Scientist: The target is holo-[acyl-carrier-protein] synthase from Frondihabitans: MLPRARIGTDVFSVSDLESSVAAFGDRYLGRLFTPLELSQSARDPERLAARFAGKEAVAKILRLPSSAALPYRDIEIANAPSGAPLVRLHGLAREAALHQGVGRIEISLSHDTGRALATAVTLLTRKEPRIVNDAIRASLSAYGHLTSPVESLLDTDDLYQAGLSSHATVNVMLALEDELDIEFPDELLSRDTFATIAAIEAAARSLVPADAAADAR

The starting minibinder is: MKKYRYTPEQLEILKEIHKEIVATEGGDELDLELKAMMEFLRKYGFENNQPLTEDDFEYAFRQ

Co-folded model of the target and the binder:
């Protein structure tokens, strides 16, 4: 199966940016742009408007709720050595990308007749190993009813000794199937599969679909 | 105080699933209970969005 693509696009008015700069000055620019973005654009209104459109396009790829209050500086549109635009994610934007399997983001910027346009594209990668471990620990915290906080457990600690019961095991299994979009086959429906966080992770990773890297091999 | 999330009718279905698995499969009793619970929850838990409680488990397997 080919990896899924996400696309984001945005159009922004250069005159709207100019008006905001006139009204609020460096305070406005410092809220939206990193020092690197300001220096690389030479504070040119058309280049800044294009970068702002780029931030909006990338935010659409990340699918963050409007209430997330994402700082625009967390989506940095820099120049690669070639001069081409380069997306760098920080803070909440970086965390959102890692959680969703958003890989490298490619972006194109343009401006014409007082408007700036940005188009961003990414391919979703398979979930990272730490994402799987985090999902396991979250499910154990929610449904495991363990005698210790999950944060205090090593990946190799015996979960049954930590209080994991038979019914809690199944509740954790089902939560993991939903969170990771996997289905445990019958041969993995055993107590050995859930004896440790490491064992659960190995089983879950064997069930996650192959990523684009497997196709390139 | 007992806390059930599933009705007696639903928990009787879990008992029947368990009986069928035990009748057709060998192996460890606890693994067979786990398989029965997974089959039950995949059919009912998704629609009800409710995990088994300890009392549901005891009704089905320890009575």
């Amino acid at each position: 199966m080919l990896p899924r693509a996400r696309i984001g696009t945005d159009v922004f008015s250069v005159s709207d940016l100019e008006s905001s700069v006139a009204a609020f000055g460096d305070r406005y620019l410092g809220r939206l742009f990193t020092p690197l973005e300001l220096s690389q654009s030479a504070r040119d209104p058309e280049r800044l408007a294009a970068r702002f459109a780029g931030k909006e396009a990338v935010a659409k790829i990340l699918r963050l709720p409007s209430s997330a209050a994402l700082p625009y500086r967390d989506i940095e549109i820099a120049n690669a050595p070639s001069g081409a635009p380069l997306v760098r994610l920080h803070g909440l934007a970086r965390e959102a990308a890692l959680h969703q399997g958003v890989g490298r983001i490619e972006i194109s910027l343009s401006h014409d007749t007082g408007r700036a346009l940005a188009t961003a594209v990414t391919l979703l990668t398979r979930k990272e190993p730490r994402i799987v471990n985090d999902a396991i620990r979250a499910s154990l915290s929610a449904y495991g009813h363990l005698t210790s906080p999950v944060e205090s457990l090593l990946d190799t600690d015996d979960l049954y000794q930590a209080g994991l019961s038979s019914h809690a095991t199944v509740n954790v299994m089902l939560a993991l199937e939903d969170e990771l979009d996997i289905e445990f086959p019958d041969e993995l429906l055993s107590r050995d599969t859930f004896a440790t966080i490491a064992a659960i992770e190995a089983a879950a990773r064997s069930l996650v679909p192959a990523d684009a890297a497997a196709d390139a091999r | 105080m007992k806390k059930y999330r599933y009705t007696p009718e639903q928990l009787e279905i879990l008992k029947e699933i368990h009986k069928e698995i035990v009748a057709t499969e060998g192996g460890d009793e606890l693994d067979l209970e786990l398989k029965a619970m997974m089959e039950f929850l995949r059919k009912y838990g998704f629609e009800n969005n409710q995990p088994l409680t300890e009392d549901d488990f005891e009704y089905a397997f320890r009575q």

All structures and binding outcomes here are computed predictions, not measurements.

Is binding lost with p.Lys35Arg, p.Met37Gly and p.Arg42Gln in the binder's second helix?

Colleague: Yes, predicted binding declines sharply. In the parent, our best design so far, Lys35 rests on target Leu189, and Met37 on target Ser166, His167 and Val170. Binder Arg42 forms a salt bridge with target Glu177 and a hydrogen bond to the target's Phe184 backbone. Glycine removes a side chain and glutamine a charge, but the mutant has no reliable pose to show which matters.

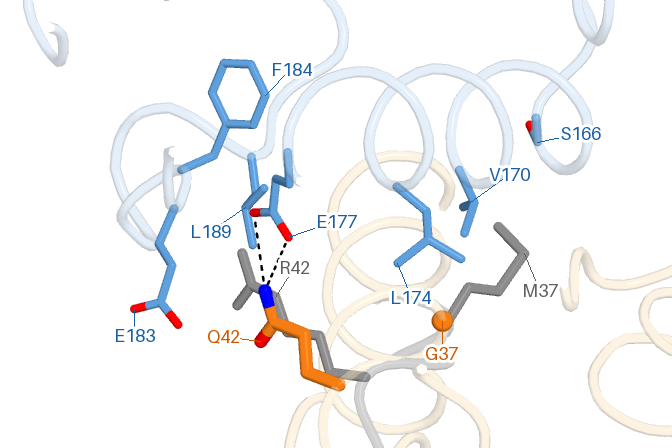
Binder p.Arg42Gln and p.Met37Gly, old side chains gray and new orange, with target residues including Val170, Glu177 and Phe184 in blue. These views use one predicted model apiece and draw its polar contacts as dashes; the text follows the consensus of the predictions, so the two can differ.

Scientist: Would you expect p.Pro51Ala in a loop and p.Phe57Ile in the third helix to help engagement?

Colleague: No, they are predicted to hinder it. Binder position 51 keeps target Asn171 but loses Tyr143, while position 57 keeps target His167 but loses Ser166. The backbone hydrogen bond from binder Leu52 to target Asn171 also disappears. The smaller side chains may cover this surface less well.

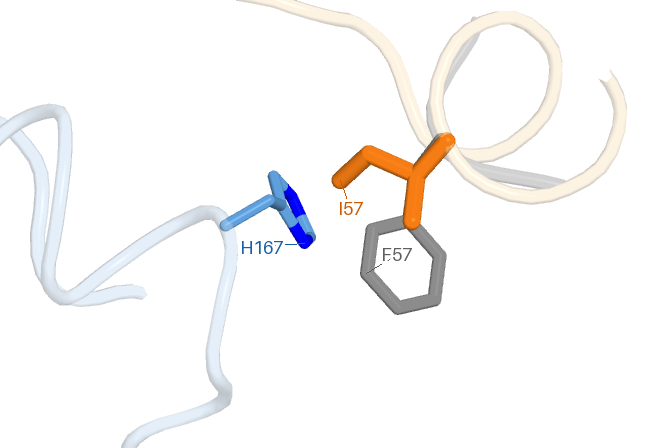
Binder p.Phe57Ile beside target His167, with the parent laid onto the new pose.

Scientist: Do p.Asp31Glu, p.Lys35His and p.Thr53Val push affinity up or down?

Colleague: Down, in the prediction. In the binder's second helix, Glu31 adds packing against target Arg191, and His35 a hydrogen bond to the target's Leu189 backbone. However, the binder's loop residue 53 loses a glancing contact with target His167, and binder Leu34, Glu54 and Phe57 each lose packing, perhaps outweighing the gains.

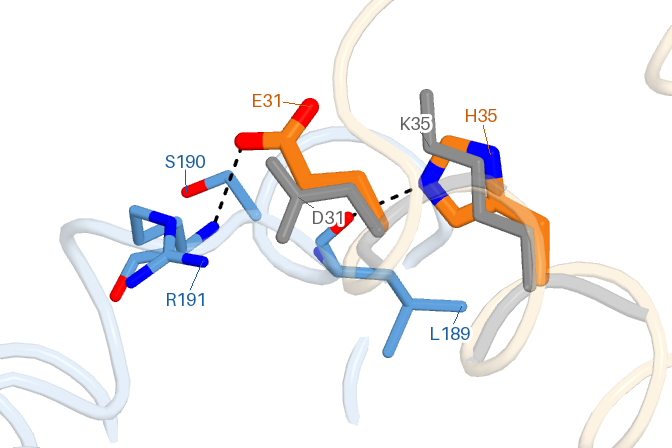
Binder p.Asp31Glu and p.Lys35His near target Leu189, Ser190 and Arg191, with the parent laid onto the new pose.

Scientist: Assume p.Lys35Asn, p.Arg42Phe and p.Glu54Thr are introduced. Is binding predicted to drop?

Colleague: Yes, steeply, and no dependable pose emerges. Phenylalanine cannot replace binder Arg42's salt bridge, a plausible cause. But binder Lys35 touches target Leu189, and Glu54, in the third helix, touches target His167, so replacing either could contribute.

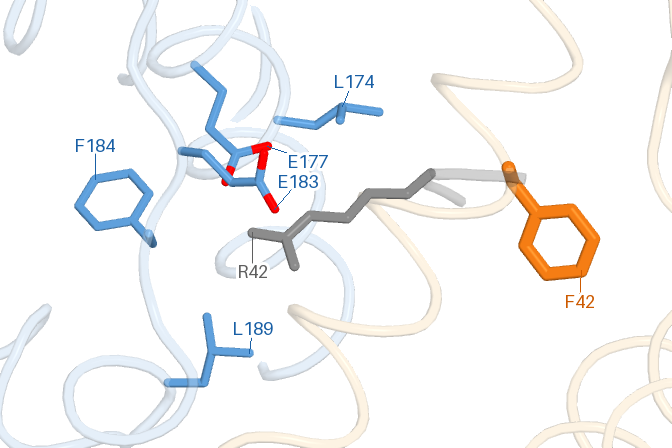
Binder p.Arg42Phe laid onto the parent's pose, near target Glu177, Glu183 and Phe184.

Scientist: Does the p.Met38Ala mutant show enhanced affinity over the parent?

Colleague: Yes, predicted affinity is enhanced, and this becomes the parent. Binder Met38, in the second helix, lies against target Val170, Met173 and Leu189, whereas alanine packs only against Met173. Binder Arg42 gains a salt bridge to target Glu183. Less bulk may let the helix settle more comfortably.

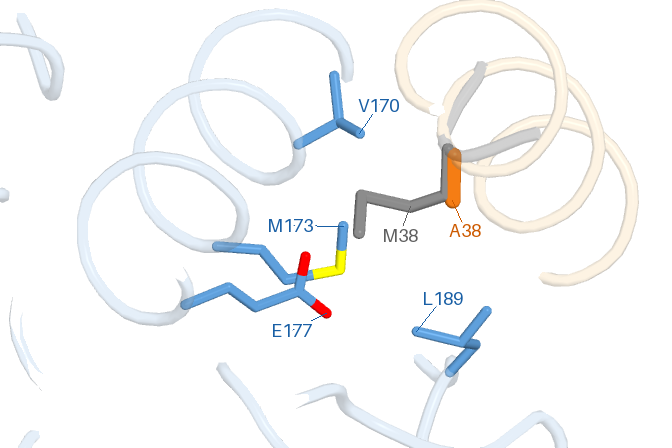
Binder p.Met38Ala with target Val170, Met173, Glu177 and Leu189.

Scientist: How would you characterise the impact of p.Lys3Asp, p.Leu30Phe and p.Asn48Pro on the bound state?

Colleague: The modelled bound state is stabilised, and all three carry forward. In the binder's second helix, Leu30 reaches only target Arg191, while phenylalanine also meets target Tyr160, Ser166 and Thr169. Binder Leu34 gains target Phe194. Binder loop positions 3 and 48 make no lasting contact here, so the broad ring is an appealing explanation, though its effect isn't isolated.

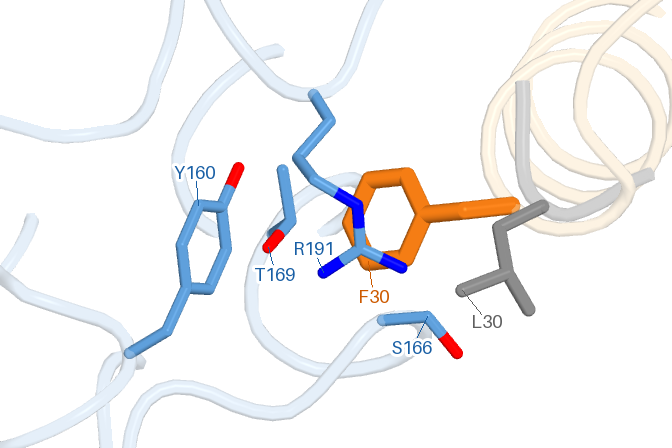
Binder p.Leu30Phe with target Tyr160, Ser166, Thr169 and Arg191.

Scientist: Is binding lost with p.Asn49Lys, p.Pro51Ser and p.Phe57His?

Colleague: Yes, computed binding declines, and the contacts don't explain why. Binder loop position 49 stays unengaged, Ser51 retains proline's partners, and His57 even adds a hydrogen bond to target Ser166.

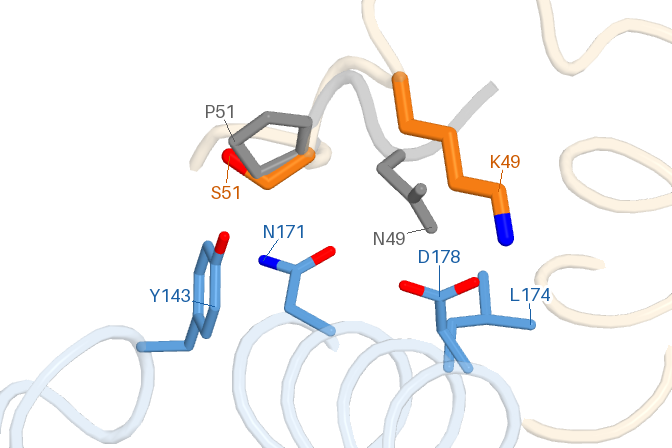
Binder p.Pro51Ser and p.Asn49Lys with target Tyr143, Asn171, Leu174 and Asp178.

Scientist: Would you expect p.Phe30Met and p.Arg42Glu to help the binder engage?

Colleague: No, they are expected to hinder it greatly. Binder Met30 keeps the ring's partners, but Glu42 loses arginine's salt bridge and hydrogen bond and puts negative charge beside target Glu183. Binder Leu34 also loses packing. The charge reversal seems the likelier cause.

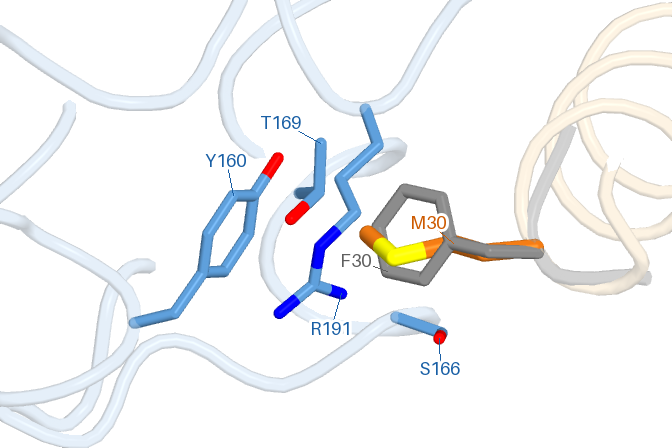
Binder p.Phe30Met with target Tyr160, Ser166, Thr169 and Arg191.

Scientist: Does p.Gln63Asn push affinity up or down?

Colleague: Neither, it seems from the prediction, so the parent stays. The binder's terminal residue has no stable target contact with either amide side chain.

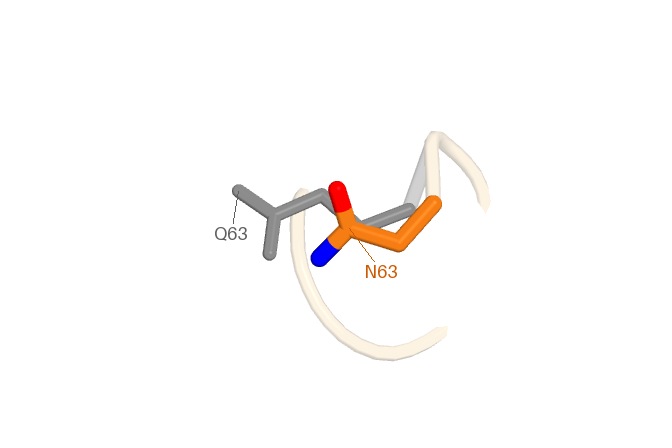
Binder p.Gln63Asn, with no target residue close enough to draw.

Scientist: Suppose p.Leu34Met, p.Ala38Trp and p.Pro51Ala are introduced. Is binding predicted to drop?

Colleague: Yes, by a lot. Binder Met34 gains target Ser166 but loses Ser190 and Phe194, and binder Ala51 only grazes proline's partners. Binder Trp38 presses against target Met173, Leu174, Phe184 and Leu189, while binder Glu54 loses its backbone hydrogen bond to target His167. The bulky tryptophan may shift the helix, though any of these mutations could contribute.

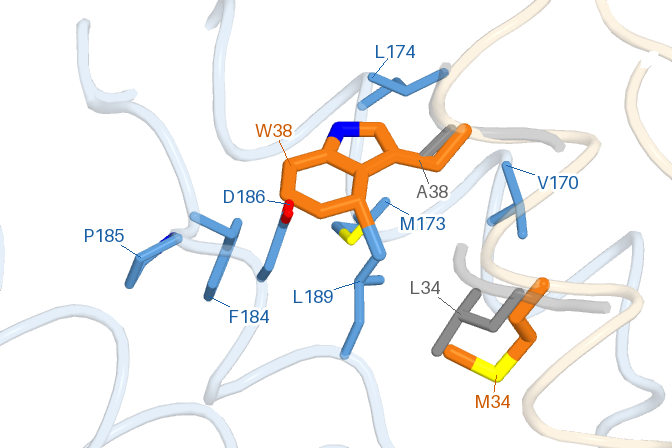
Binder p.Leu34Met and p.Ala38Trp with target residues including Val170, Met173, Phe184 and Leu189.

Scientist: Does the mutant with p.Arg5Asn and p.Glu47Asp show enhanced affinity?

Colleague: Yes, modelled affinity is enhanced, making this the parent. Both positions lie in binder loops without persistent target contacts, before or after, so the gain is unexplained.

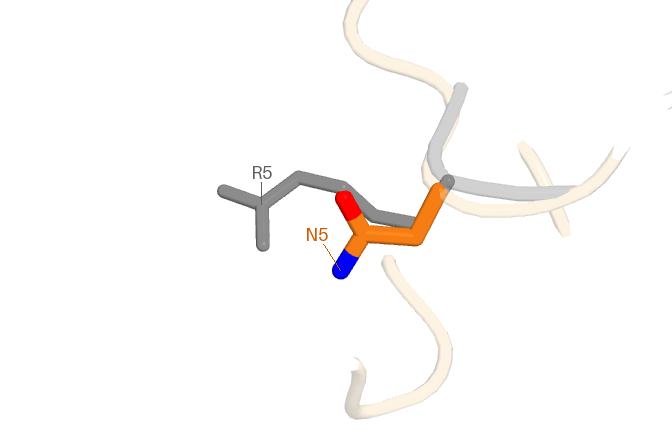
Binder p.Arg5Asn, with no target residue near enough to show.

Scientist: How do p.Met37Thr, p.Pro51Trp and p.Thr53Phe affect the bound state?

Colleague: It is strongly destabilised in the prediction. The shorter binder Thr37 keeps target Val170 but loses Ser166 and His167, and the new aromatic loop residues find no additional partners. A backbone hydrogen bond that the parent's Pro48 now makes to target Tyr143 also goes, suggesting a disturbed loop.

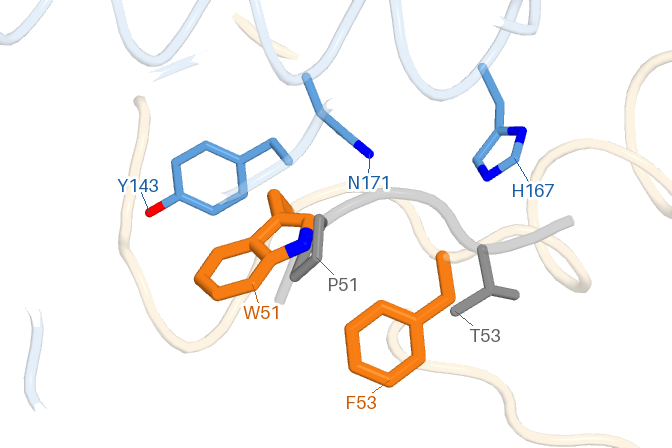
Binder p.Pro51Trp and p.Thr53Phe with target Tyr143, His167 and Asn171.

Scientist: Is binding lost with p.Asp28Glu and p.Glu29Pro?

Colleague: Yes, predicted binding falls sharply. Binder loop residue 28 loses its light touch on target Arg191, and binder Glu54 its backbone hydrogen bond to target His167. Binder position 29 has no regular partner either way, though proline might alter the start of the second helix.

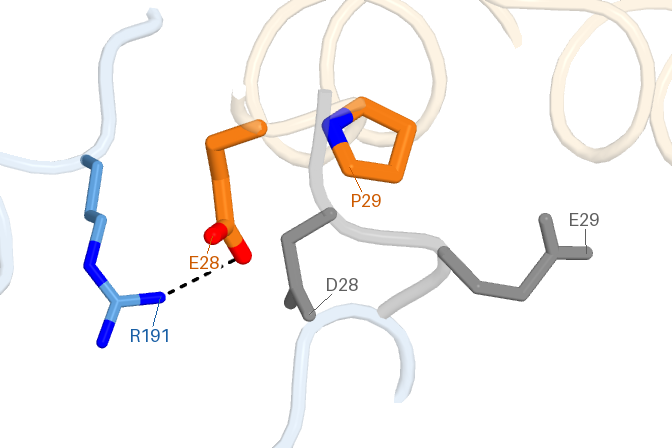
Binder p.Asp28Glu and p.Glu29Pro near target Arg191, with the parent laid onto the new pose.

Scientist: Would you expect p.Phe30Leu and p.Ala38Met to help engagement?

Colleague: No, restoring these starting residues is predicted to hinder it. Binder Leu30 again reaches only target Arg191. Binder Met38 regains hydrophobic contacts, but its neighbour Leu34 loses target Thr169, Ser190 and Phe194 while gaining Met173. Packing at one position may come at another's expense.

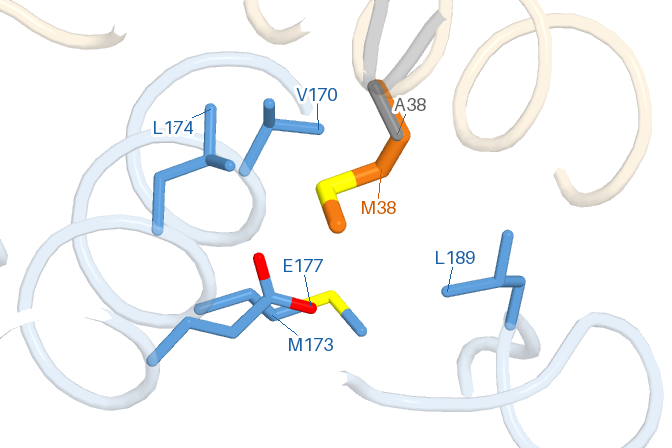
Binder p.Ala38Met with target residues including Val170, Met173, Leu174 and Leu189.

Scientist: Does p.Asp28Glu alone push affinity up or down?

Colleague: Far down, as computed, so the loss doesn't require proline at binder position 29. The faint contact with target Arg191 again vanishes, as does binder Glu54's backbone hydrogen bond. Binder Met37 and Leu41 lose packing, while binder Glu33 gains hydrogen bonds to target Ser166 and His167. With charge unchanged, the shorter aspartate may matter for positioning the second helix, perhaps by capping it.

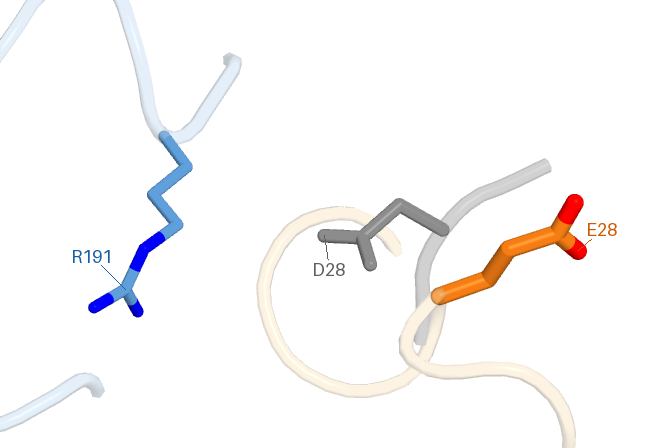
Binder p.Asp28Glu with target Arg191.

Scientist: Which design is best overall?

Colleague: The one carrying p.Lys3Asp, p.Arg5Asn, p.Leu30Phe, p.Met38Ala, p.Glu47Asp and p.Asn48Pro. Its interface is confidently modelled, and its predicted binding is far better than the starting design's: MKDYNYTPEQLEILKEIHKEIVATEGGDEFDLELKAMAEFLRKYGFDPNQPLTEDDFEYAFRQ

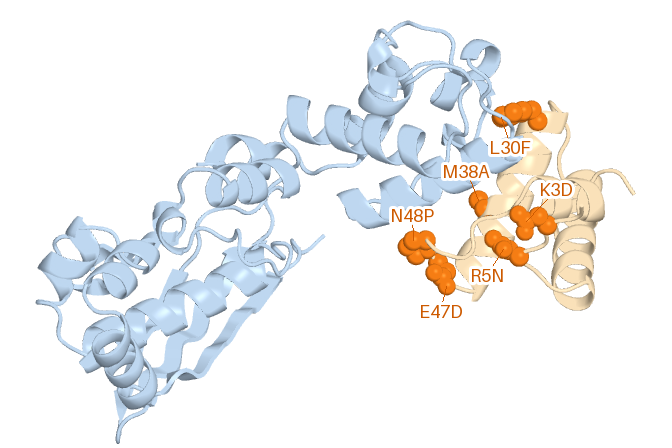
The final complex, target pale blue and binder pale orange, with side chains that differ from the start as orange spheres.

Scientist: What does this target want from a binder?

Colleague: The predictions favor a hydrophobic helix face, with binder Leu34, Met37 and Leu41 around target Val170, a small residue at 38, and probably a long or aromatic one at 30 reaching target Tyr160. They also appear to favor arginine at binder position 42, beside the target's acidic Glu177 and Glu183. Beyond that helix, binder Phe46 and Pro51 cover target Tyr143, binder Phe57 meets target His167, and backbone hydrogen bonds reach target Tyr143, Asn171 and His167.

They disfavor lengthening binder Asp28 to glutamate and adding bulk at 38. Replacing binder Met37, Arg42 or Pro51 also looks risky, although that evidence comes only from combined mutations.